Q: The target is a DUF1822 family protein from Cyanobacteriota.

Target sequence: MKPKFKTLEAWHQAELLMQPALIRLVDNIRSQVEPTDWKATYEEVQTPIPGYVLCLERNGEQHQFDLWEMCYKICFRDYTPTHAPGETTEVDIDTSLIEAETGEVAWQELEVKAKRVVTEVLAGLKLGTMSLD

Starting minibinder: QIDPDANEELFDELFEEFKEFFKYIIDFIEALARRRKDGGGGGASSRSEAERIMARFQIWQAERRQ

Backbone model:
């Protein structure tokens, strides 16, 4: 999916958020996967657009998650994944991730959302690893 | 409103920057996880670490453009 920004301001807000969001995303993936039987790797892909996928593997079971899509789930408000490869979709920035007074990243809000997005993605897997203490 | 051609150009700029950043951060986070296991750098906030990573990446980008 390629985002379509409604305004230049929205584009600048995406530019502000995407690097912080990726950092928090990858760190949360690592910390939530570490206590499980899943093995995580990242693989570069060229389709539908160039990017990376998170690959989770356990006993021959494999799942792939698009890092662009996970970043969109963090940075955009009410983001719903599209099923059409390469589709352009109009997006809204989650401005709760931006401090209104300073225009800077709201780091506590970003951390909460990134953690929730990773938890939701992993909850969609078979849950043999979540019954531990 | 942004016209369609301008929006495609804006996305292409964002995409190229963040594709390089994806590669950079994936390698960096794995290295950090190994060090945390050994030393426990536990006092630093996630904000402070992220700001350092982004600043270092900006320097790396500036050097590539020379």
């Amino acid at each position: 999916m390629k985002p379509k920004f409604k305004t230049l301001e929205a584009w600048h807000q995406a530019e502000l958020l995407m690097q912080p969001a990726l950092i928090r995303l990858v760190d949360n993936i690592r910390s939530q996967v570490e206590p499980t039987d899943w093995k995580a790797t990242y693989e570069e892909v060229q389709t539908p657009i160039p990017g990376y996928v998170l690959c989770l593997e356990r006993n021959g079971e494999q799942h792939q998650f698009d890092l662009w899509e996970m970043c969109y789930k963090i940075c955009f408000r009410d983001y719903t994944p599209t099923h059409a490869p390469g589709e352009t979709t109009e997006v809204d920035i989650d401005t709760s991730l931006i401090e209104a007074e300073t225009g800077e990243v709201a780091w506590q809000e970003l951390e909460v959302k990134a953690k929730r997005v990773v938890t939701e993605v992993l909850a969609g897997l078979k849950l043999g690893t979540m019954s531990l203490d | 409103q942004i016209d369609p051609d301008a929006n495609e150009e804006l996305f292409d700029e964002l995409f190229e920057e963040f594709k390089e950043f994806f590669k950079y951060i994936i390698d960096f986070i794995e290295a950090l996880a190994r060090r945390r296991k050994d030393g426990g750098g536990g006092g630093a906030s996630s904000r402070s670490e992220a700001e350092r990573i982004m600043a270092r990446f900006q320097i790396w980008q500036a050097e590539r453009r020379q």

A: Every structure and outcome here comes from comparing computed models, and none is measured.

Q: The first step is F57N, where the binder's Phe57 rests against the target's Gln19. Quick sanity check: gain, loss, or wash?

A: A predicted loss, so the start remains the parent sequence. Asn57 hydrogen-bonds to Gln19, but that apparently cannot replace the broad surface of an aromatic ring.

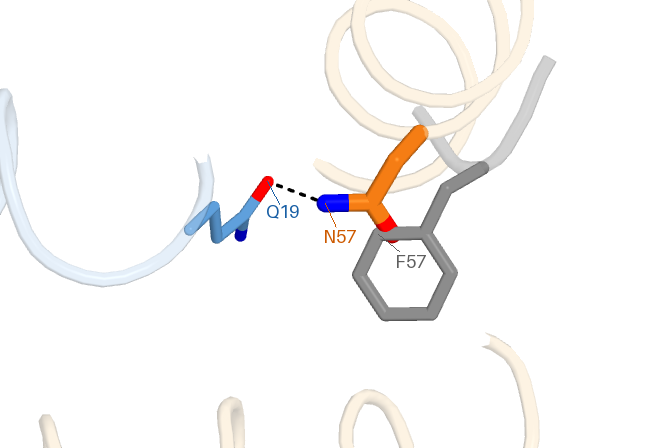
F57N beside target Gln19, with the old side chain gray, the new one orange and the target blue. Only one of the repeated predictions is pictured each time, with dashes for its possible hydrogen bonds; the description keeps to bonds found in a majority of the models.

Q: In F11W+F22M, binder Phe11 starts against target Lys2 and Pro3, and Phe22 against target Leu22 and Tyr52. Does affinity go up or down?

A: Up, in the model, and this becomes the parent sequence. Both positions keep their partners, while Trp11 adds target Phe5 and Trp68, and Met22 adds Leu67 and Trp68. The larger ring and flexible methionine may fit this hydrophobic surface more fully, though neither can be credited alone.

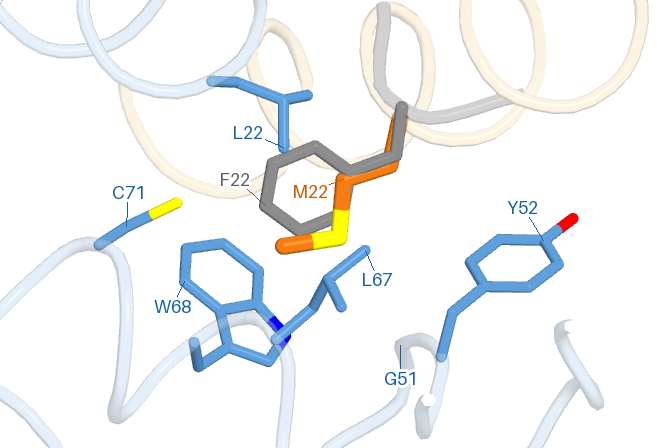
F22M among target Leu22, Tyr52, Leu67 and Trp68.

Q: Binder Glu13 grazes target Trp11, and Ile29 meets target Val26 and Tyr42. Would E13P+I29M be a stronger or weaker candidate?

A: Neither; it is predicted to be about equivalent and is not kept. Pro13 has no lasting contact, and Met29 trades Tyr42 for Asp27. Binder Phe18 gains target Glu15 but loses Leu22 and Cys71. The effects may be small or may cancel.

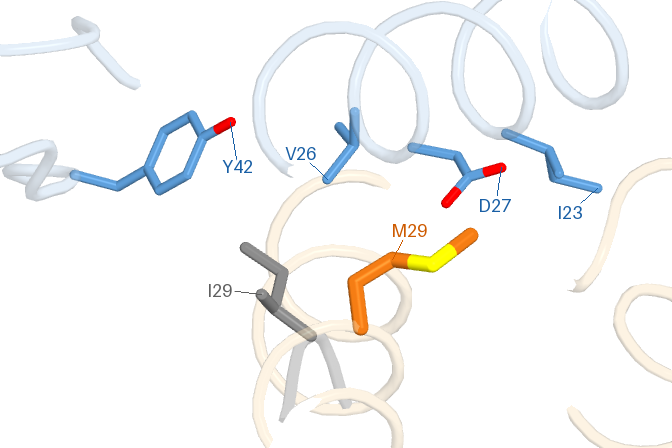
I29M near target Ile23, Val26, Asp27 and Tyr42.

Q: Binder Arg64, in the second helix, has no stable target contact. Would you expect R64M to help engagement?

A: No, it is expected to hinder it, so Arg64 stays. Met64 makes no lasting contact either. Elsewhere, binder Ile29 gains target Asp27 and Arg30, and Phe18 loses Cys71, but these distant shifts do not clearly explain the result.

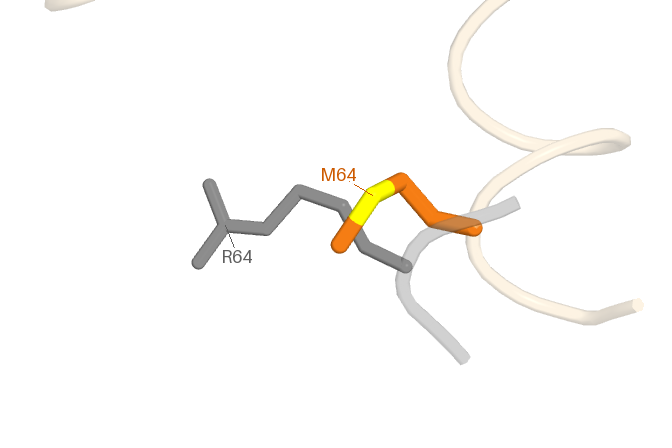
R64M, with no target residue close enough to draw.

Q: Binder Glu17 only brushes target Gln19. Tell me what E17A does to affinity.

A: It lowers predicted affinity and is dropped. Ala17 has no persistent partner on the target, though losing so faint a contact hardly explains the decline.

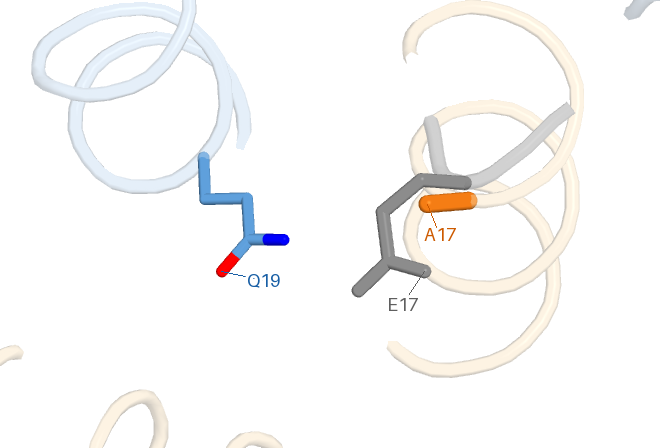
E17A beside target Gln19.

Q: Binder Phe21 covers target Gln19, Leu22 and Ile23, while Ile25 touches Leu22 and Val26. How would you tag F21L+I25Y: better, worse, or tie?

A: Far worse in the prediction, so the parent sequence stands. Leu21 loses Ile23, although Tyr25 picks it up. Binder Phe18 and Phe57 also lose Gln19, and Ile53 loses Ile23, while binder Gln1 gains a backbone hydrogen bond with target Lys6. Shrinking one side chain and enlarging its neighbor probably disturbs how both helices sit.

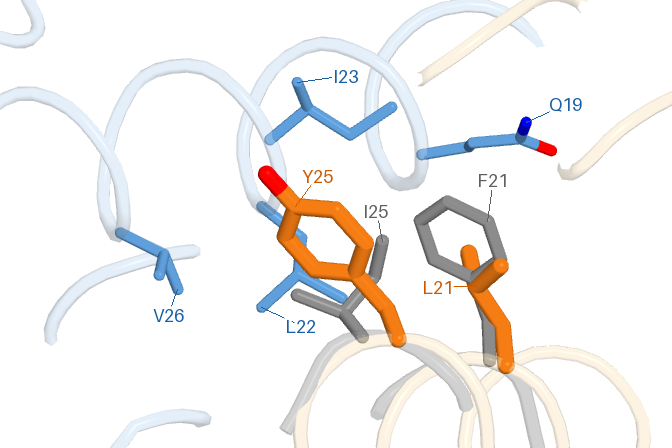
F21L+I25Y against target Gln19, Leu22, Ile23 and Val26.

Q: Binder Ile2, in the opening loop, touches target Thr7, and Ala33 just reaches target Arg30. Is I2Y+A33N a gain, loss, or wash?

A: A computed loss, and neither replacement is kept. Tyr2 lies along target Phe5, Lys6 and Thr7 and hydrogen-bonds to the Phe5 backbone. Asn33 settles against Arg30, and binder Ile29 gains Asp27 and Arg30. These added contacts leave the loss unexplained.

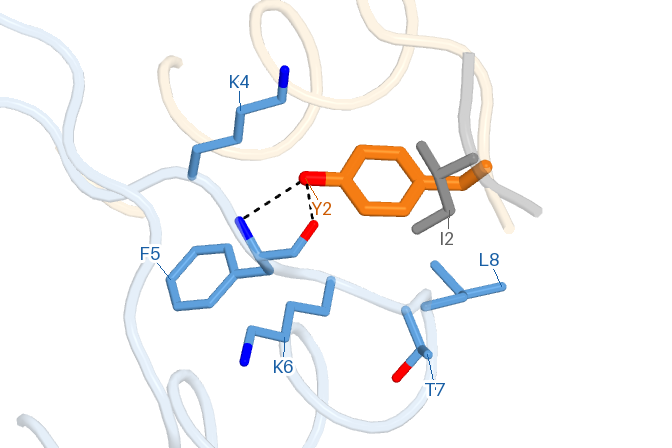
I2Y along the target stretch from Lys4 to Leu8.

Q: Binder Arg47 forms a salt bridge with target Glu104 and leans on Trp107. I'd welcome your opinion on whether R47Q pushes affinity up or down.

A: Neither direction, the model suggests, and the parent sequence stays. Gln47 gives up both contacts, so they appear to contribute little, perhaps because water competes for the charged groups.

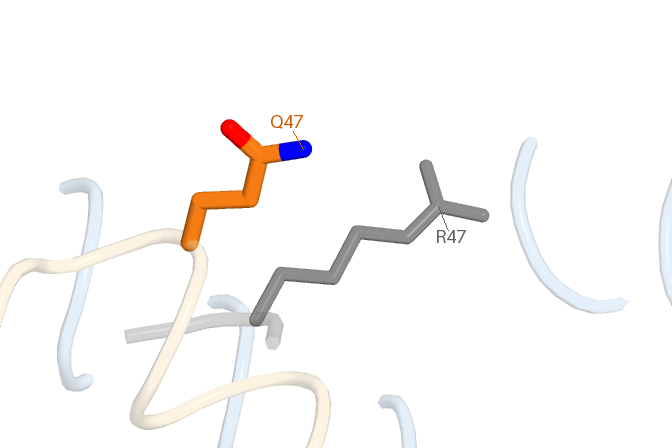
R47Q, with the old binder laid onto the new pose and no target residue near enough to draw.

Q: Would F21H be stronger or weaker? It replaces the binder ring lying over target Gln19, Leu22 and Ile23.

A: Far weaker, by prediction, so Phe21 stays. His21 only skims Gln19, and the pose shifts. Binder Trp11 loses target Trp68 and Phe18 loses Cys71, although binder Asp12 gains a salt bridge to Lys2. This patch seems to need a large nonpolar ring, which also fits the earlier step containing Leu21.

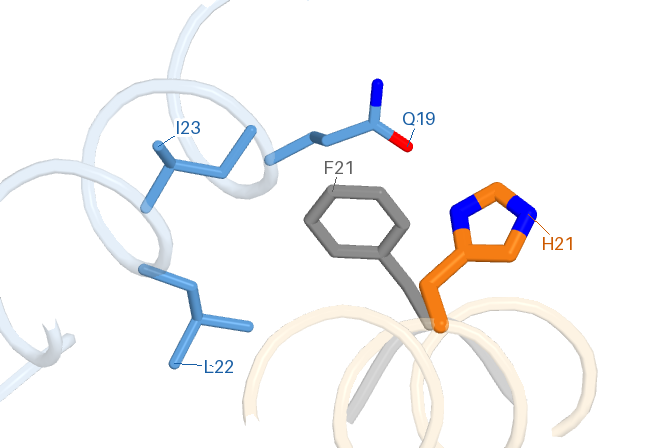
F21H beside target Gln19, Leu22 and Ile23.

Q: Would you expect E13R to help, given that binder Glu13 has only a glancing contact with target Trp11?

A: Yes, it is predicted to help, and it joins the parent sequence. Arg13 holds no consistent contact, so the contacts do not explain the gain. A longer-range charge effect is possible, though removing the acid in E13P+I29M brings no net benefit.

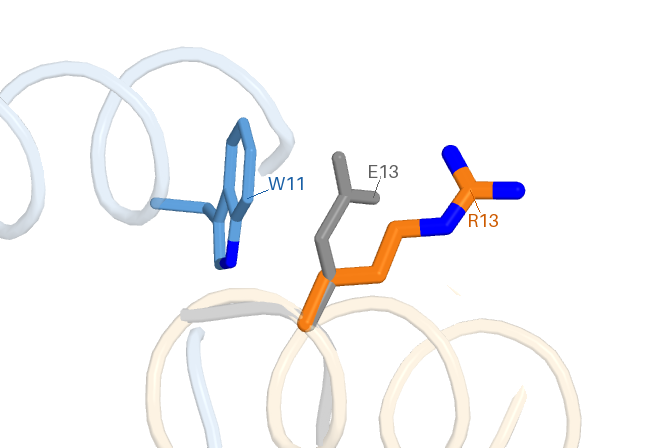
E13R near target Trp11.

Q: Binder Asn7 touches target Lys4 and hydrogen-bonds to the Phe5 backbone, while Arg47 meets target Glu104 and Trp107. What does N7I+R47V do to affinity?

A: It lowers modelled affinity and is set aside. Ile7 touches Phe5 and Thr7 without the hydrogen bond, and Val47 keeps only Trp107. Binder Leu10 loses target Leu8 and its backbone hydrogen bond to target Trp11. Since R47Q is tolerated, N7I is the likelier cause, but it is not isolated.

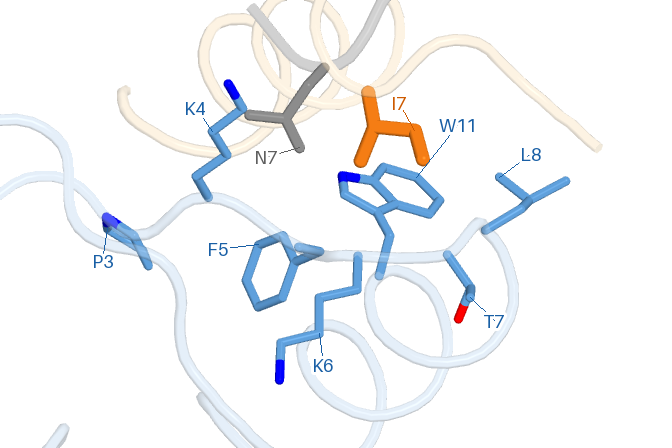
N7I near target Lys4, Phe5, Thr7 and Trp11.

Q: Binder Leu14 sits against target Trp11, Ala14 and Glu15. Tag L14F as better, worse, or tie.

A: Worse, as computed, so Leu14 stays. Phe14 reaches target Met18 and Trp68 but leaves Ala14, and binder Leu10 again loses Leu8 and its hydrogen bond. The bulkier ring may nudge this end of the helix out of place.

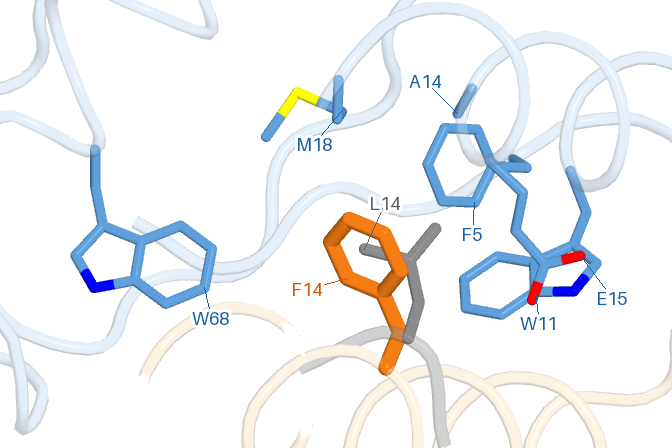
L14F among target Trp11, Ala14, Glu15, Met18 and Trp68.

Q: Binder Phe15 nestles against target Ile49, Pro50 and Trp68. Quick check on F15K: gain, loss, or wash?

A: A predicted loss, and it is not kept. Lys15 retains only Ile49. Binder Ile2, Asn7 and Trp11 gain contact with the target's Trp11, while binder Leu10 loses its hydrogen bond there. A charged chain is probably a poor substitute for a ring on this nonpolar patch.

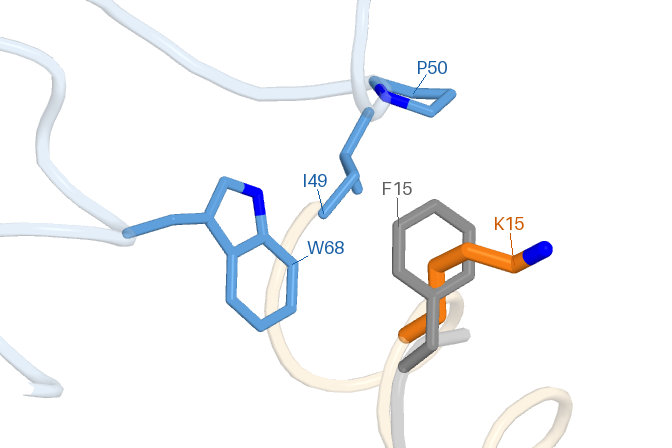
F15K beside target Ile49, Pro50 and Trp68.

Q: Binder Trp11 contacts target Lys2, Pro3, Phe5 and Trp68, whereas binder Glu51 has no regular partner. Does W11Q+E51Y push affinity up or down?

A: Down, in the model, leaving the parent sequence unchanged. Gln11 only hydrogen-bonds to the Pro3 backbone, and Tyr51 reaches target Trp107. Binder Phe15 trades Pro50 for Lys2 and Pro3. Losing the broad indole surface is a plausible cause, though the replacements cannot be separated.

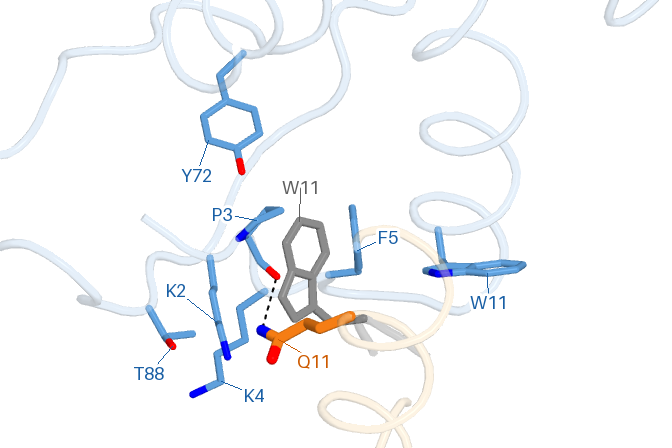
W11Q near target Lys2, Pro3, Lys4 and Phe5.

Q: Binder Ser46 lightly touches target Arg24 and Glu111. Would S46G be a stronger or weaker candidate?

A: Neither; the prediction is about the same, and Ser46 stays. Gly46 makes no sustained contact, suggesting that those light touches matter little.

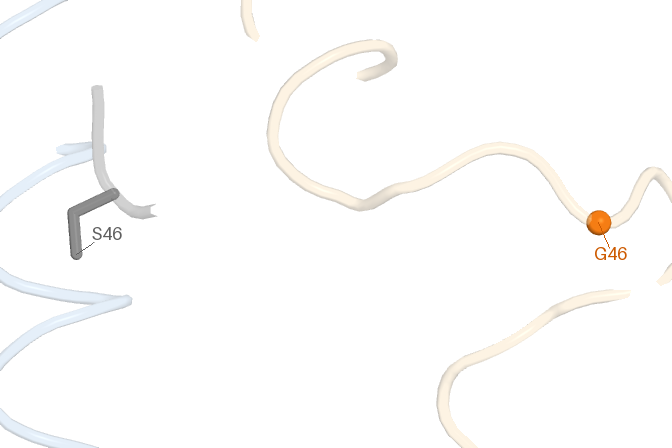
S46G, with the old binder overlaid on the new pose and no target residue within drawing range.

Q: Binder Met22 lies among target Leu22, Tyr52, Leu67 and Trp68, and Ile53 meets target Ile23. Would you expect M22N+I53F to help engagement?

A: No, it is expected to hinder it greatly, and neither is kept. Asn22 loses Leu67 and Trp68, while Phe53 still touches Ile23. Binder Glu17 also comes near the like-charged target Glu15. A short polar residue in a hydrophobic site is the likely problem, though Phe53 may contribute.

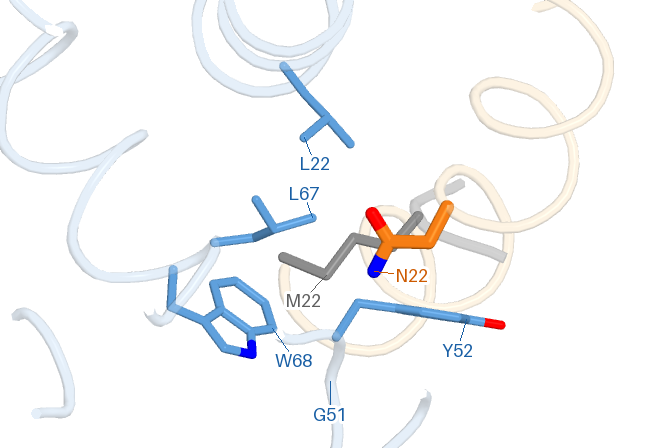
M22N among target Leu22, Tyr52, Leu67 and Trp68.

Q: Binder Phe57 rests on target Gln19. Tell me what F57Y does to affinity.

A: It raises predicted affinity and is carried forward. Tyr57 keeps Gln19 and adds target Pro20, Ile23 and Trp107, and binder Arg36 no longer sits near the like-charged target Arg30. Together with F57N, this suggests that the site rewards an aromatic ring with extra reach.

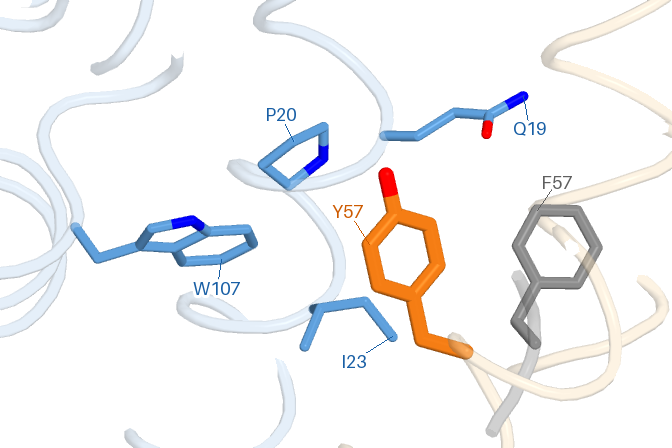
F57Y with target Gln19, Pro20, Ile23 and Trp107, the old binder laid onto the new pose.

Q: Which design is best overall?

A: The one carrying F11W+E13R+F22M+F57Y. It is predicted to be far better than the start, with a confidently modelled interface.

Its sequence: QIDPDANEELWDRLFEEFKEFMKYIIDFIEALARRRKDGGGGGASSRSEAERIMARYQIWQAERRQ

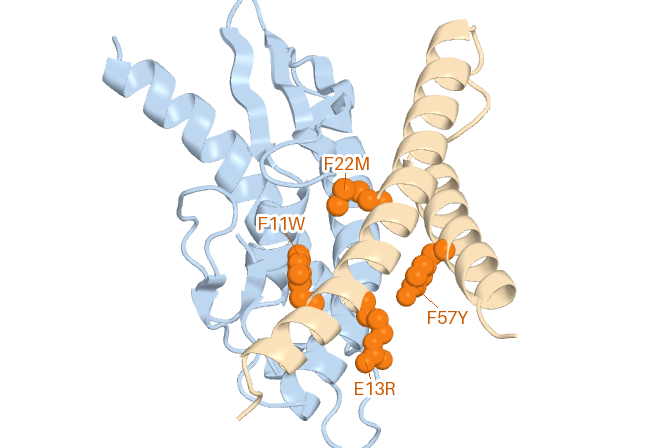
The whole final complex, with the target pale blue, the binder pale orange and side chains that differ from the start as orange spheres.

Q: What does this target want from a binder?

A: The predictions favor a closely fitted hydrophobic face on the binder's first helix. The clearest case is Phe21, over target Gln19, Leu22 and Ile23. Phe15 suits the target's Ile49 and Pro50, and position 14 prefers leucine to phenylalanine. Binder Trp11 and Met22, favored as a pair, join Phe15 and Phe18 around target Trp68.

On the second helix, they favor tyrosine at 57, spanning target Gln19 to Trp107, while positions 46 and 47 tolerate glycine and glutamine respectively. Binder Asn7 and its hydrogen bond to the target backbone seem worth keeping. So do Arg13, Glu17 and Arg64, for reasons the contacts do not reveal.

They argue against polar or charged residues on the hydrophobic face, and against extra bulk that gains contacts at the expense of its neighbors.